The starting design was a nanobody, a single antibody domain that grips its target mainly through three variable loops, CDR1, CDR2 and CDR3. Its target was a PilZ domain-containing protein from Planctomycetota, a family best known for binding the bacterial messenger cyclic di-GMP. Residues are numbered sequentially along each chain.

Target sequence: MTTHDETVHGTGFISSTLSISGGSPLDGSATLFQLDGERFGEMHSLVELAISDQALEGRTAAPLSAGAAVSLGFEAPGTPARHGEVVKCDPCGEGWRIGIRLADAA

Starting nanobody: QVQLVESGGGLVQAGGSLRLSCAASGIIFSDHYPAWYRQDPGKQRALVARIKSGAPPGYDDSVKGRFTISRDNAKNTVHLQMNSLKPEDTAVYYCNAFDADIFEQYWGQGTQVTVSS

In silico complex, binder last:
């Protein structure tokens, strides 16, 4: 057991819970529009956002399917819409923590 | 810019039919996933029907089997055939289109449907 400054009390685990992809917090919510499958056209609100060039994480009330193609709109000013794919959907409290791989911007 | 123009609303007796139409300019419905929503007095707009990509259209449970959404790509229009109308179908009906590339929704002005008993 490593007890040194790394502290097994889990600086990494806390970071993993909130921003695994190394993303930065983003103010406001996002809205997700599902672009494929039988759930095409469903819209879902995501909150508690963390974003990087390649990934978005957030929390939603309903589960999403891994592999779903999505379009994302953001409340935060200056944050253009993105396309992406759901890659993670884990239970989190009364909702779900969603990880999305973002397509390249423009 | 984008304009959606609804037509076909009005007053009809219960059991009757109406056909709503929506013509678009500034966008092409085949690329923009058209839908119909309705708003009851004092409530939020609710999805009625949506054309999906790669799947049959989706319908709210309260209208399945009675309403049919369709698209005429040559005329750039979308329609809602409303059969077996009930008083609870009374609402303002809105045409909606969604541009997934810029995450923009577009709305018509709405058309009133009133179903009398």
């Amino acid at each position: 057991m490593t007890t040194h400054d790394e502290t097994v009390h889990g600086t990494g685990f806390i970071s993993s819970t909130l921003s695994i992809s190394g993303g930065s917090p983003l103010d406001g919510s996002a809205t997700l529009f599902q672009l494929d499958g039988e759930r095409f056209g469903e819209m879902h609100s995501l909150v508690e956002l963390a974003i990087s060039d390649q990934a978005l994480e957030g929390r939603t009330a309903a589960p999403l399917s891994a592999g779903a193609a999505v379009s994302l709109g953001f409340e935060a000013p200056g944050t253009p819409a993105r396309h992406g794919e759901v890659v993670k959907c884990d239970p989190c409290g009364e909702g779900w923590r969603i990880g999305i791989r973002l397509a390249d911007a423009a | 810019q984008v304009q959606l123009v609804e037509s076909g609303g009005g007053l009809v007796q219960a059991g009757g039919s109406l056909r709503l139409s929506c013509a678009a300019s500034g966008i092409i419905f085949s690329d923009h996933y058209p839908a119909w929503y309705r708003q009851d007095p004092g409530k939020q707009r609710a999805l009625v029907a949506r054309i999906k990509s790669g799947a049959p259209p989706g319908y709210d449970d309260s209208v399945k089997g009675r309403f049919t959404i369709s698209r005429d790509n040559a005329k750039n229009t979308v329609h809602l055939q409303m059969n077996s109308l009930k008083p609870e179908d009374t609402a303002v009906y809105y045409c909606n289109a969604f541009d997934a590339d810029i995450f923009e929704q577009y709305w018509g002005q709405g058309t009133q449907v009133t179903v009398s008993s």

The nanobody sat across a mostly greasy patch of strands and loops. From CDR1, its Tyr33 packed on the target's Leu35 and Phe40. From CDR2, Arg50 lay on Phe33 and Phe40, and Lys52 on Phe40. CDR3 did the rest: Phe98 met Phe33, Met43 and Ser71; Phe103 nestled among Thr31, Leu32, Phe33, Ser71, Leu72 and Gly73; Gln105 touched Met43. Ala100 made backbone hydrogen bonds to Ser71 and His83, and Asp101 a hydrogen bond to His83.

Structures and binding effects alike were computed from models, and no experiment has yet tested them. Each step below changed the best design so far, called the template.

## Step 1: Ile51Tyr

Ile51, in CDR2, only grazed the target's Phe40. The edit replaced this greasy side chain with a larger aromatic one carrying a hydroxyl.

With Ile51Tyr engineered into the binder, the target was predicted to find it a tighter partner. Tyr51 still only grazed Phe40, so the contacts don't explain the gain. Ile51Tyr was carried forward into the template.

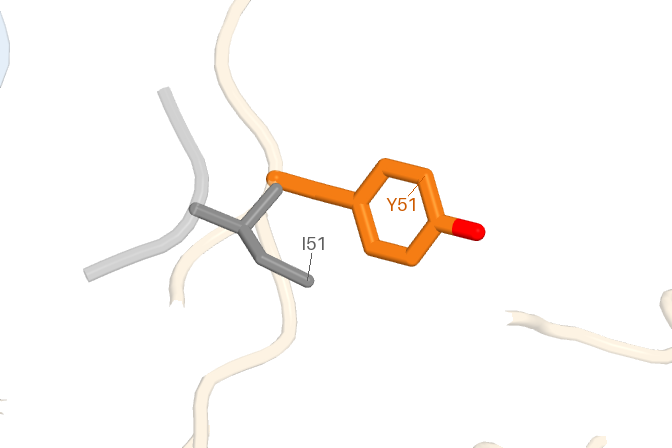
Close-up of Ile51Tyr, old side chain gray and new one orange; target residues are blue in this series, but none is close enough to be drawn here. These views use one predicted model apiece and draw its polar contacts as dashes; only those that persist from model to model count as bonds in the text.

## Step 2: Ile102Tyr and Phe103Glu

Both edits fell in CDR3. Ile102 brushed the target's Ala81, while Phe103 packed against Thr31, Leu32, Phe33, Ser71, Leu72 and Gly73. Tyrosine came in at 102 and a negatively charged glutamate at 103.

Once both edits were in the sequence, predicted affinity was far lower, and the model could not settle on a reliable placement. A charge at 103 probably suited that greasy surface badly, though the pair leaves each edit's share unknown. The template stayed as it was.

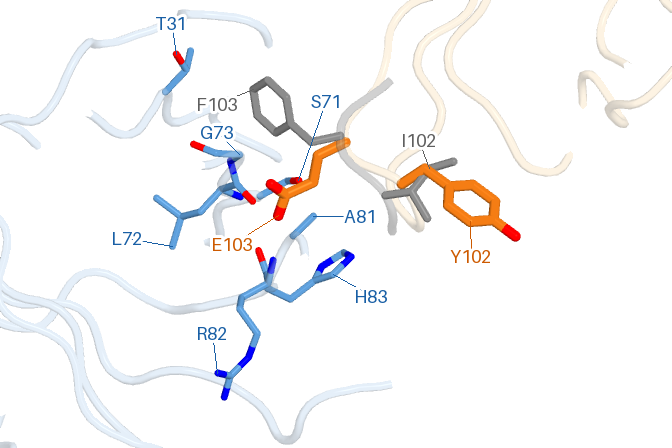
Close-up of Phe103Glu and Ile102Tyr, the variant laid onto the template's pose, with target residues Thr31, Ser71, Leu72, Gly73, Ala81, Arg82 and His83.

## Step 3: Phe103Tyr

The same Phe103, in the same surroundings, now gave way to tyrosine: the ring stayed, and a polar hydroxyl was added.

Variant Phe103Tyr behaved as a compromised binder in the prediction, and the template was kept. Tyr103 still packed on Thr31, Phe33, Ser71, Leu72 and Gly73, but no longer on Leu32. The likely cost was a polar group placed in nonpolar surroundings.

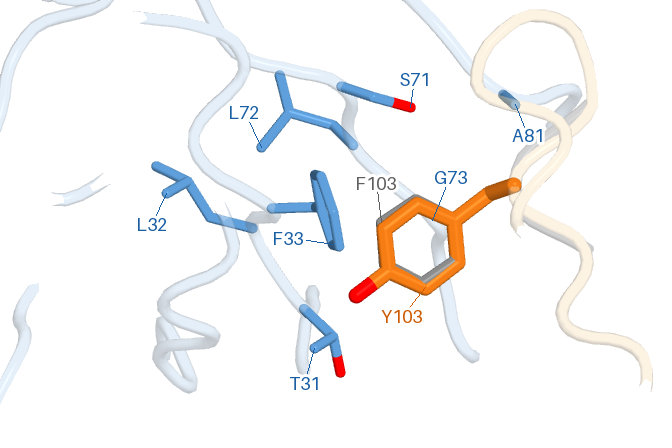
Close-up of Phe103Tyr with target residues Thr31, Leu32, Phe33, Ser71, Leu72, Gly73 and Ala81.

## Step 4: Ala100Leu

Ala100, in CDR3, packed its small side chain on the target's Leu35 while its backbone hydrogen-bonded to Ser71 and His83. Leucine is also greasy, but much bulkier.

Binding after Ala100Leu was predicted to be weaker, so the template did not change. Leu100 packed on Phe33 and Ser71 and kept the backbone bond to Ser71, but the one to His83 was gone, as was Asp101's bond to His83. The extra bulk may have disturbed a close fit.

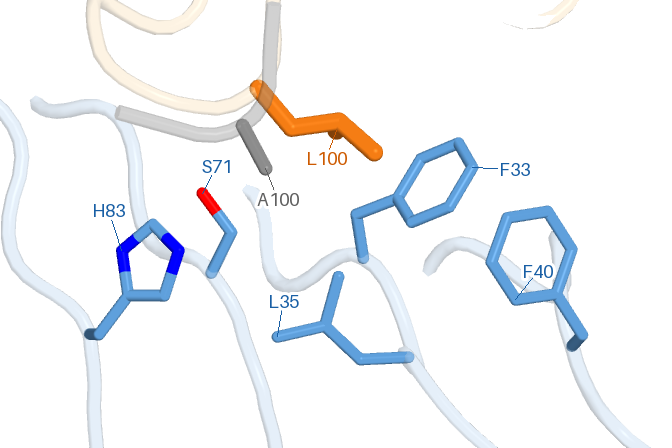
Close-up of Ala100Leu with target residues Phe33, Leu35, Phe40, Ser71 and His83.

## Step 5: Ser53Asp and Ala100Ile

In CDR2, Ser53 skimmed Leu35 and Phe40; it became a negatively charged aspartate. At the same time Ala100, with its Leu35 contact and two backbone hydrogen bonds, became isoleucine.

Here's what the pair did to this binder: it lowered predicted affinity sharply, with no trustworthy placement on the target. Bulk at 100 and charge at 53 are both plausible culprits, and this step cannot separate them. The template carried on without either.

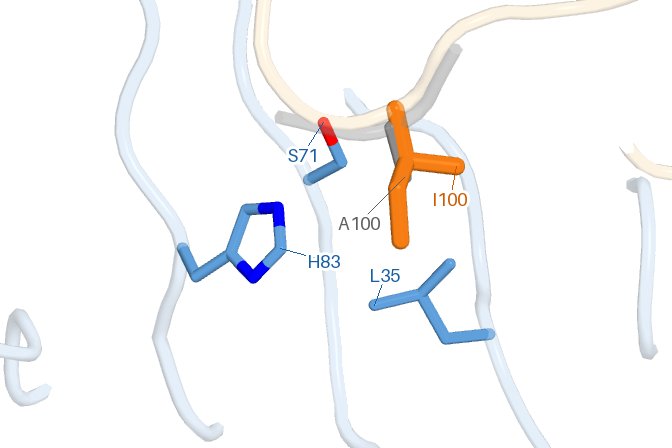
Close-up of Ala100Ile with target residues Leu35, Ser71 and His83.

## Step 6: Lys52Ala

Lys52, in CDR2, laid its long side chain on the target's Phe40. Alanine cut that side chain back to a stub and removed its positive charge.

With Lys52Ala in place, the target was predicted to find the binder a much looser partner. The model gave no dependable pose. Lost reach over Phe40 is a reasonable explanation, and lysine remained in the template.

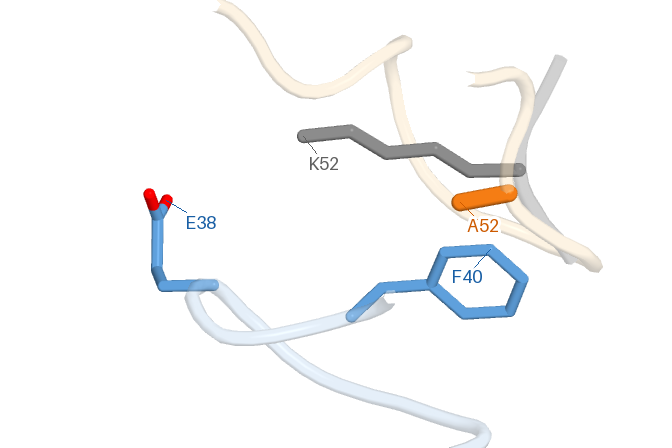
Close-up of Lys52Ala with target residues Glu38 and Phe40.

## Step 7: Gln105Asn

Gln105, near the end of CDR3, packed on the target's Met43. Asparagine has the same polar end group on a shorter side chain.

Once Gln105Asn was in the sequence, predicted affinity was far lower, and the binder's position became uncertain. The shorter side chain may not have reached Met43, but one lost contact hardly accounts for so large a drop. Glutamine stayed in the template.

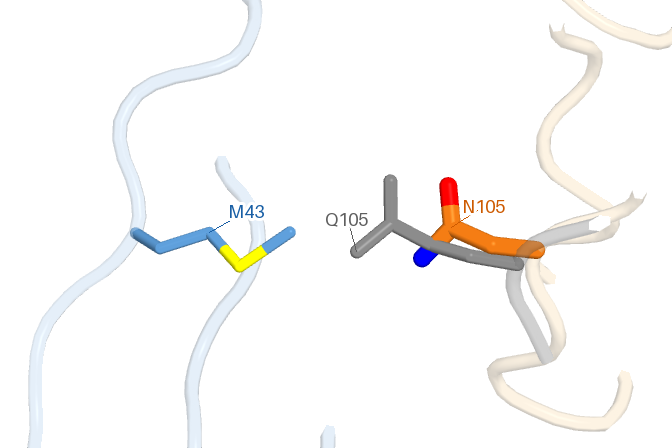
Close-up of Gln105Asn with target residue Met43.

## Step 8: Arg50Ala

In the template, Arg50 of CDR2 packed on the target's Phe40. Alanine took away both its length and its positive charge.

Variant Arg50Ala behaved as a badly compromised binder in the prediction, without a pose to rely on. The small side chain probably left Phe40 poorly covered. The template kept its arginine.

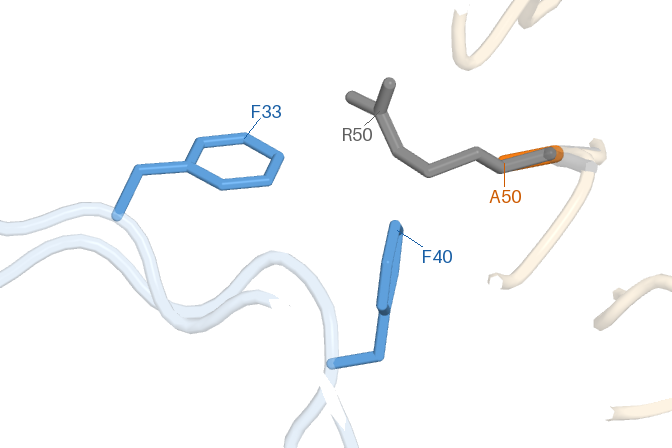
Close-up of Arg50Ala, the variant laid onto the template's pose, with target residues Phe33 and Phe40.

## Step 9: Tyr33Phe and Phe103Arg

Tyr33, packed on the target's Leu35 and Phe40, lost only its hydroxyl. Phe103, set among Thr31, Leu32, Phe33, Ser71, Leu72 and Gly73, became a long, positively charged arginine.

Binding after this pair of edits was predicted to be far weaker, and the modelled placement was unreliable. Charge among greasy neighbours at 103 is the likelier problem, but the two effects were not isolated. Neither edit was kept.

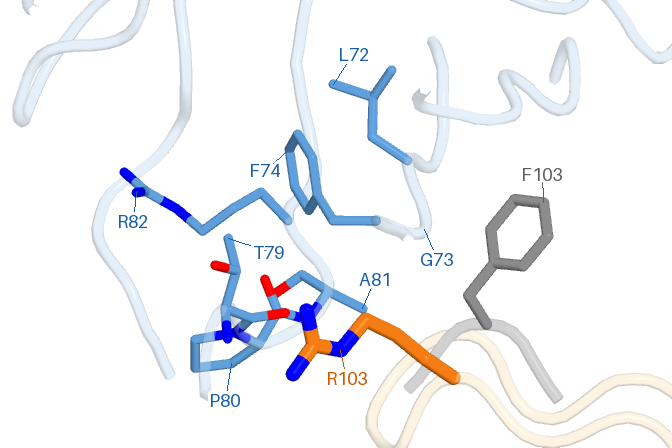
Close-up of Phe103Arg, the variant laid onto the template's pose, with target residues Leu72, Gly73, Phe74, Thr79, Pro80, Ala81 and Arg82.

## Step 10: Ala55Ile and Gly58Met

Neither Ala55 nor Gly58, both in CDR2, had a steady contact with the target. The edits gave each position a larger, greasy side chain.

Here's what the pair did to this binder: it raised predicted affinity. Ile55 packed on Phe40, and Met58 on Phe40, Gly41 and Glu42. Lys52's side chain also gained a hydrogen bond to the backbone of Leu35. Added nonpolar surface over Phe40 probably helped, though the credit cannot be divided. Both edits joined Ile51Tyr in the template.

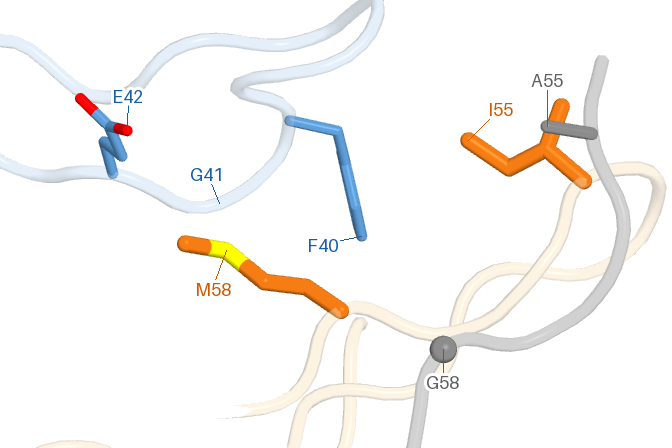
Close-up of Gly58Met and Ala55Ile with target residues Phe40, Gly41 and Glu42.

## Step 11: Phe98Leu

Phe98, in CDR3, packed on the target's Phe33 and Met43. Leucine is greasy too, but lacks the aromatic ring.

With Phe98Leu engineered in, the target was predicted to find the binder an essentially unchanged partner. Leu98 held on to Phe33 and let go of Met43. A nonpolar side chain seemed to be enough here. The template kept phenylalanine.

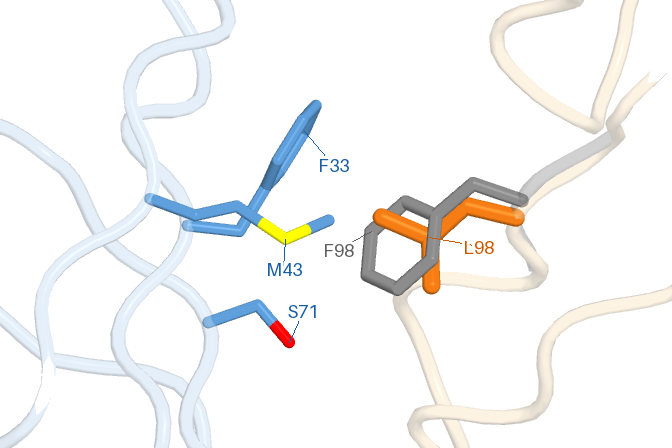
Close-up of Phe98Leu with target residues Phe33, Met43 and Ser71.

## Step 12: Phe103Ile

Phe103 now packed on the target's Thr31, Phe33, Ser71, Leu72 and Gly73. Isoleucine kept the greasy character but not the ring.

Once Phe103Ile was in the sequence, predicted affinity was far lower, with no credible pose. Greasiness alone was apparently insufficient, and the aromatic ring seemed to matter. Phenylalanine stayed in the template.

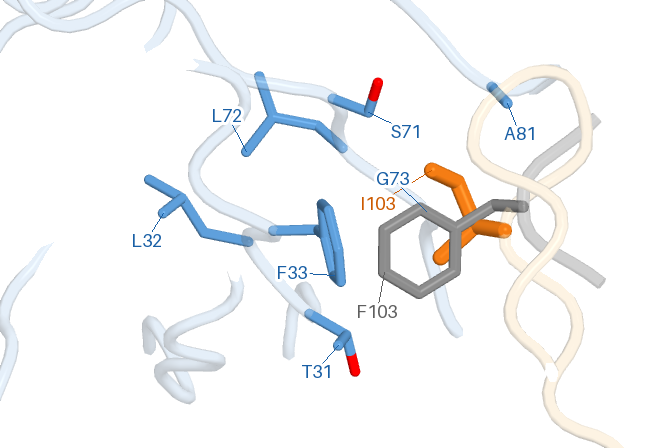
Close-up of Phe103Ile with target residues Thr31, Leu32, Phe33, Ser71, Leu72, Gly73 and Ala81.

## Step 13: Tyr33Val and Ile55Leu

Tyr33 packed on the target's Phe33, Leu35 and Phe40, and Ile55 on Phe40. Both replacements were nonpolar.

The double variant behaved, in prediction, as a binder about equivalent to the template, which was retained. Val33 kept Phe33 and Phe40; Leu55 had no steady contact. Arg50 gained packing on Gly41 and a side-chain hydrogen bond to its backbone, which may have offset the losses.

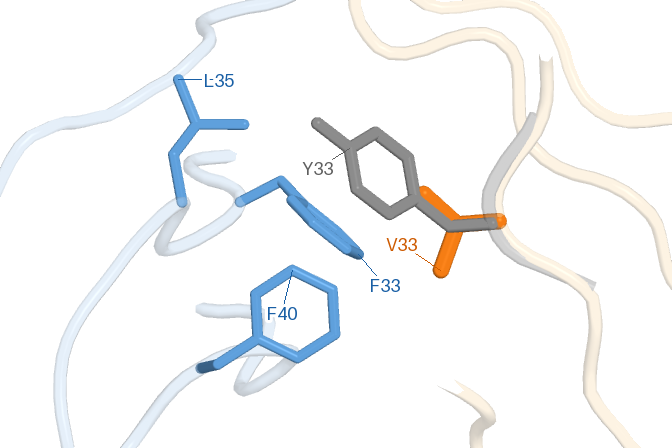
Close-up of Tyr33Val with target residues Phe33, Leu35 and Phe40.

## Step 14: Tyr33Thr and Tyr51Met

Tyr33 again covered Phe33, Leu35 and Phe40 on the target, while Tyr51 grazed Phe40. Threonine, small and polar, replaced the first; methionine, flexible and greasy, replaced the second.

Binding after these edits was predicted to be far weaker, and no pose could be trusted. Threonine's polarity may have suited the greasy trio poorly, but the pair hides which edit mattered more. The template was unchanged.

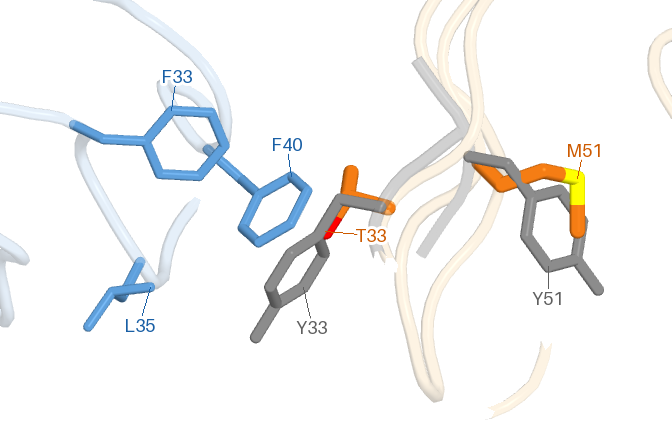
Close-up of Tyr33Thr and Tyr51Met with target residues Phe33, Leu35 and Phe40.

## Step 15: Tyr51His

Tyr51 still did no more than graze the target's Phe40. Histidine is a smaller ring, also with polar character.

Here's what Tyr51His did to this binder: it kept predicted affinity about the same. His51 grazed Phe40 as well, though Tyr33 lost Leu35 and Met58 lost Phe40. The shared aromatic, partly polar character may explain the tolerance. Tyrosine stayed in the template.

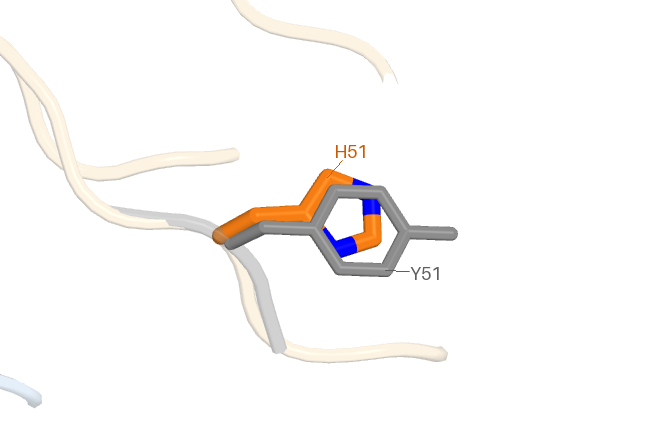
Close-up of Tyr51His; no target residue is close enough to be drawn.

## Step 16: Ile55Gly and Met58Gly

Ile55 packed on the target's Phe40, and Met58 on Phe40, Gly41 and Glu42. Glycine stripped both positions of their side chains.

With both glycines in place, the target was predicted to find the binder a looser partner. Neither position kept a steady contact, and Lys52 lost its hydrogen bond to Leu35's backbone. Less nonpolar coverage is the likely reason. The template kept Ile55 and Met58.

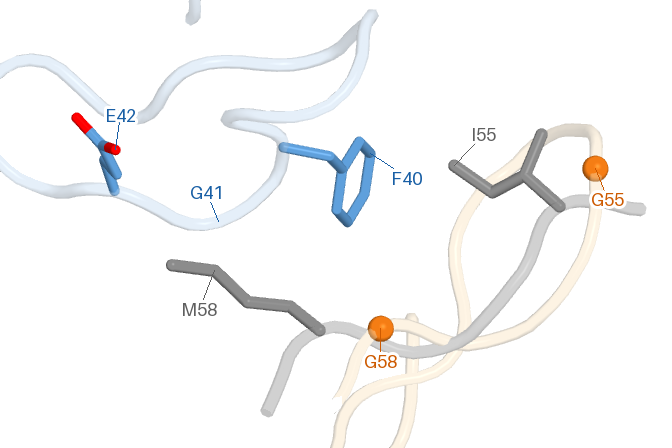
Close-up of Met58Gly and Ile55Gly with target residues Phe40, Gly41 and Glu42.

## Step 17: Arg50Glu

Arg50 packed on the target's Phe33 and Phe40. Glutamate reversed its charge and shortened it somewhat.

Once Arg50Glu was in the sequence, predicted affinity was lower, and the template stood. Glu50 still packed on Phe40 but not Phe33, while Lys52 and Ile55 both lost Phe40. A negative charge near the target's Glu38 and Glu42 may have been unwelcome.

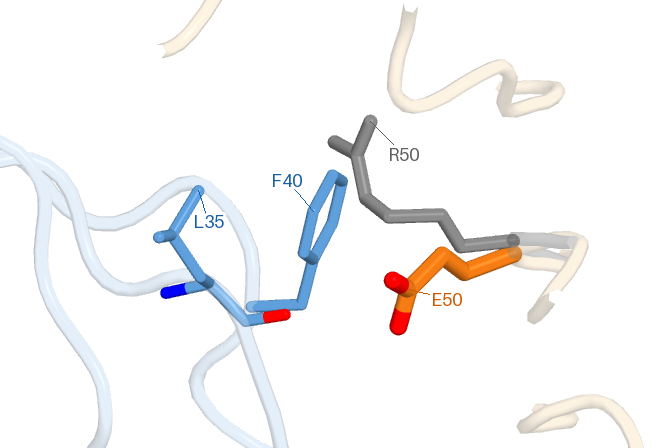
Close-up of Arg50Glu, the old binder laid onto the new pose, with target residues Leu35 and Phe40.

## Step 18: Tyr33Gly and Arg50His

Tyr33 packed on the target's Phe33, Leu35 and Phe40; Arg50 covered Phe33 and Phe40. Glycine removed the first side chain, and histidine replaced the second with a shorter one.

The double variant behaved as a severely compromised binder in the prediction, with its placement unresolved. Two neighbouring side chains had shrunk at once, probably thinning the cover over Phe40; their separate costs are unknown. Neither edit was adopted.

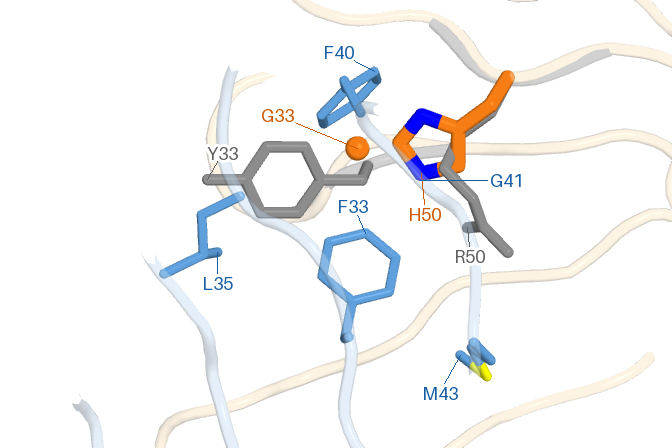
Close-up of Arg50His and Tyr33Gly, the variant laid onto the template's pose, with target residues Phe33, Leu35, Phe40, Gly41 and Met43.

## Step 19: Pro34Val

Pro34, in CDR1, had no steady contact with the target. Valine is similarly nonpolar but lacks proline's rigid ring.

Binding after Pro34Val was predicted to be far stronger. Val34 made no steady contact either, but the pose shifted: Leu47 packed on Phe40, Met58 on Gly37 and Phe98 on Leu35. Arg50 lost Phe33, and Lys52 lost both Phe40 and its bond to Leu35. These mixed changes don't fully explain the size of the gain. Pro34Val entered the template.

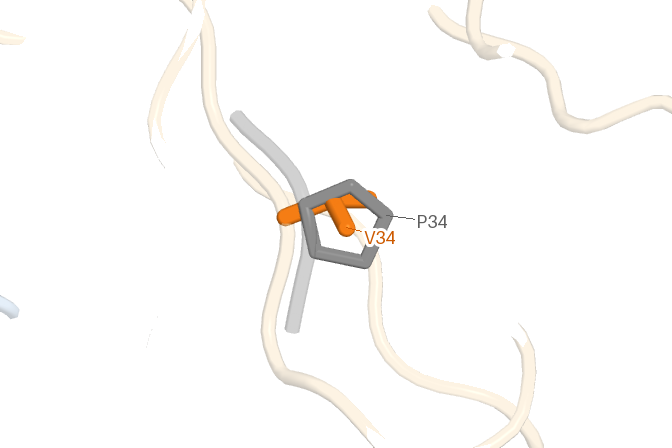
Close-up of Pro34Val, the old binder laid onto the new pose; no target residue is close enough to be drawn.

## The final design

The last template was the best overall, predicted to bind far better than the start. It carried Ile51Tyr, Ala55Ile, Gly58Met and Pro34Val.

Final nanobody: QVQLVESGGGLVQAGGSLRLSCAASGIIFSDHYVAWYRQDPGKQRALVARYKSGIPPMYDDSVKGRFTISRDNAKNTVHLQMNSLKPEDTAVYYCNAFDADIFEQYWGQGTQVTVSS

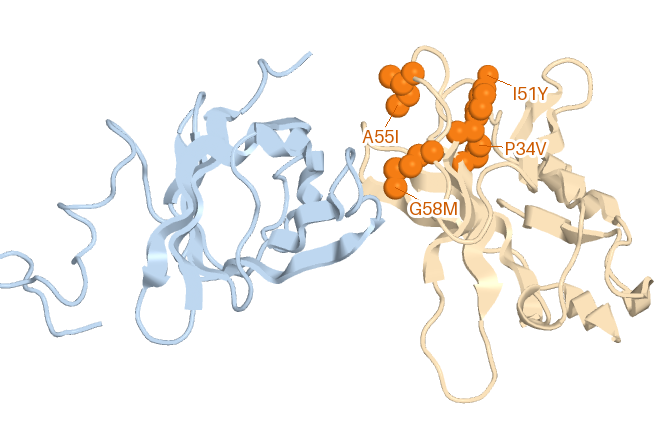
The whole final complex, target pale blue and binder pale orange, with the side chains that differ from the start as orange spheres.

## What this target wants from a binder

The predictions favored an aromatic anchor at 103, set among the target's Thr31, Phe33, Ser71, Leu72 and Gly73. Phenylalanine did best; tyrosine cost something, isoleucine much more, and both pairs that put a charge there failed badly in the model. At 98, phenylalanine and leucine served about equally. Position 100 favored small alanine, whose backbone bonded to Ser71 and His83; leucine hurt, and isoleucine did badly alongside Ser53Asp.

The target's Phe40 wanted broad cover. Arginine was favored at 50 over alanine or glutamate. Nonpolar side chains at 55 and 58 helped as a pair, though leucine at 55 was tolerated beside Tyr33Val. At 33, tyrosine or valine looked acceptable, while threonine and glycine appeared only in poor pairs. Lys52 and Gln105 mattered in the early template, yet the final model showed neither in steady contact, so their current value is uncertain.

Positions with little or no contact counted too: tyrosine at 51 and valine at 34 were both favored for reasons the contacts leave open. The predictions advise against charge at 103, added bulk at 100 and trimmed side chains around Phe40.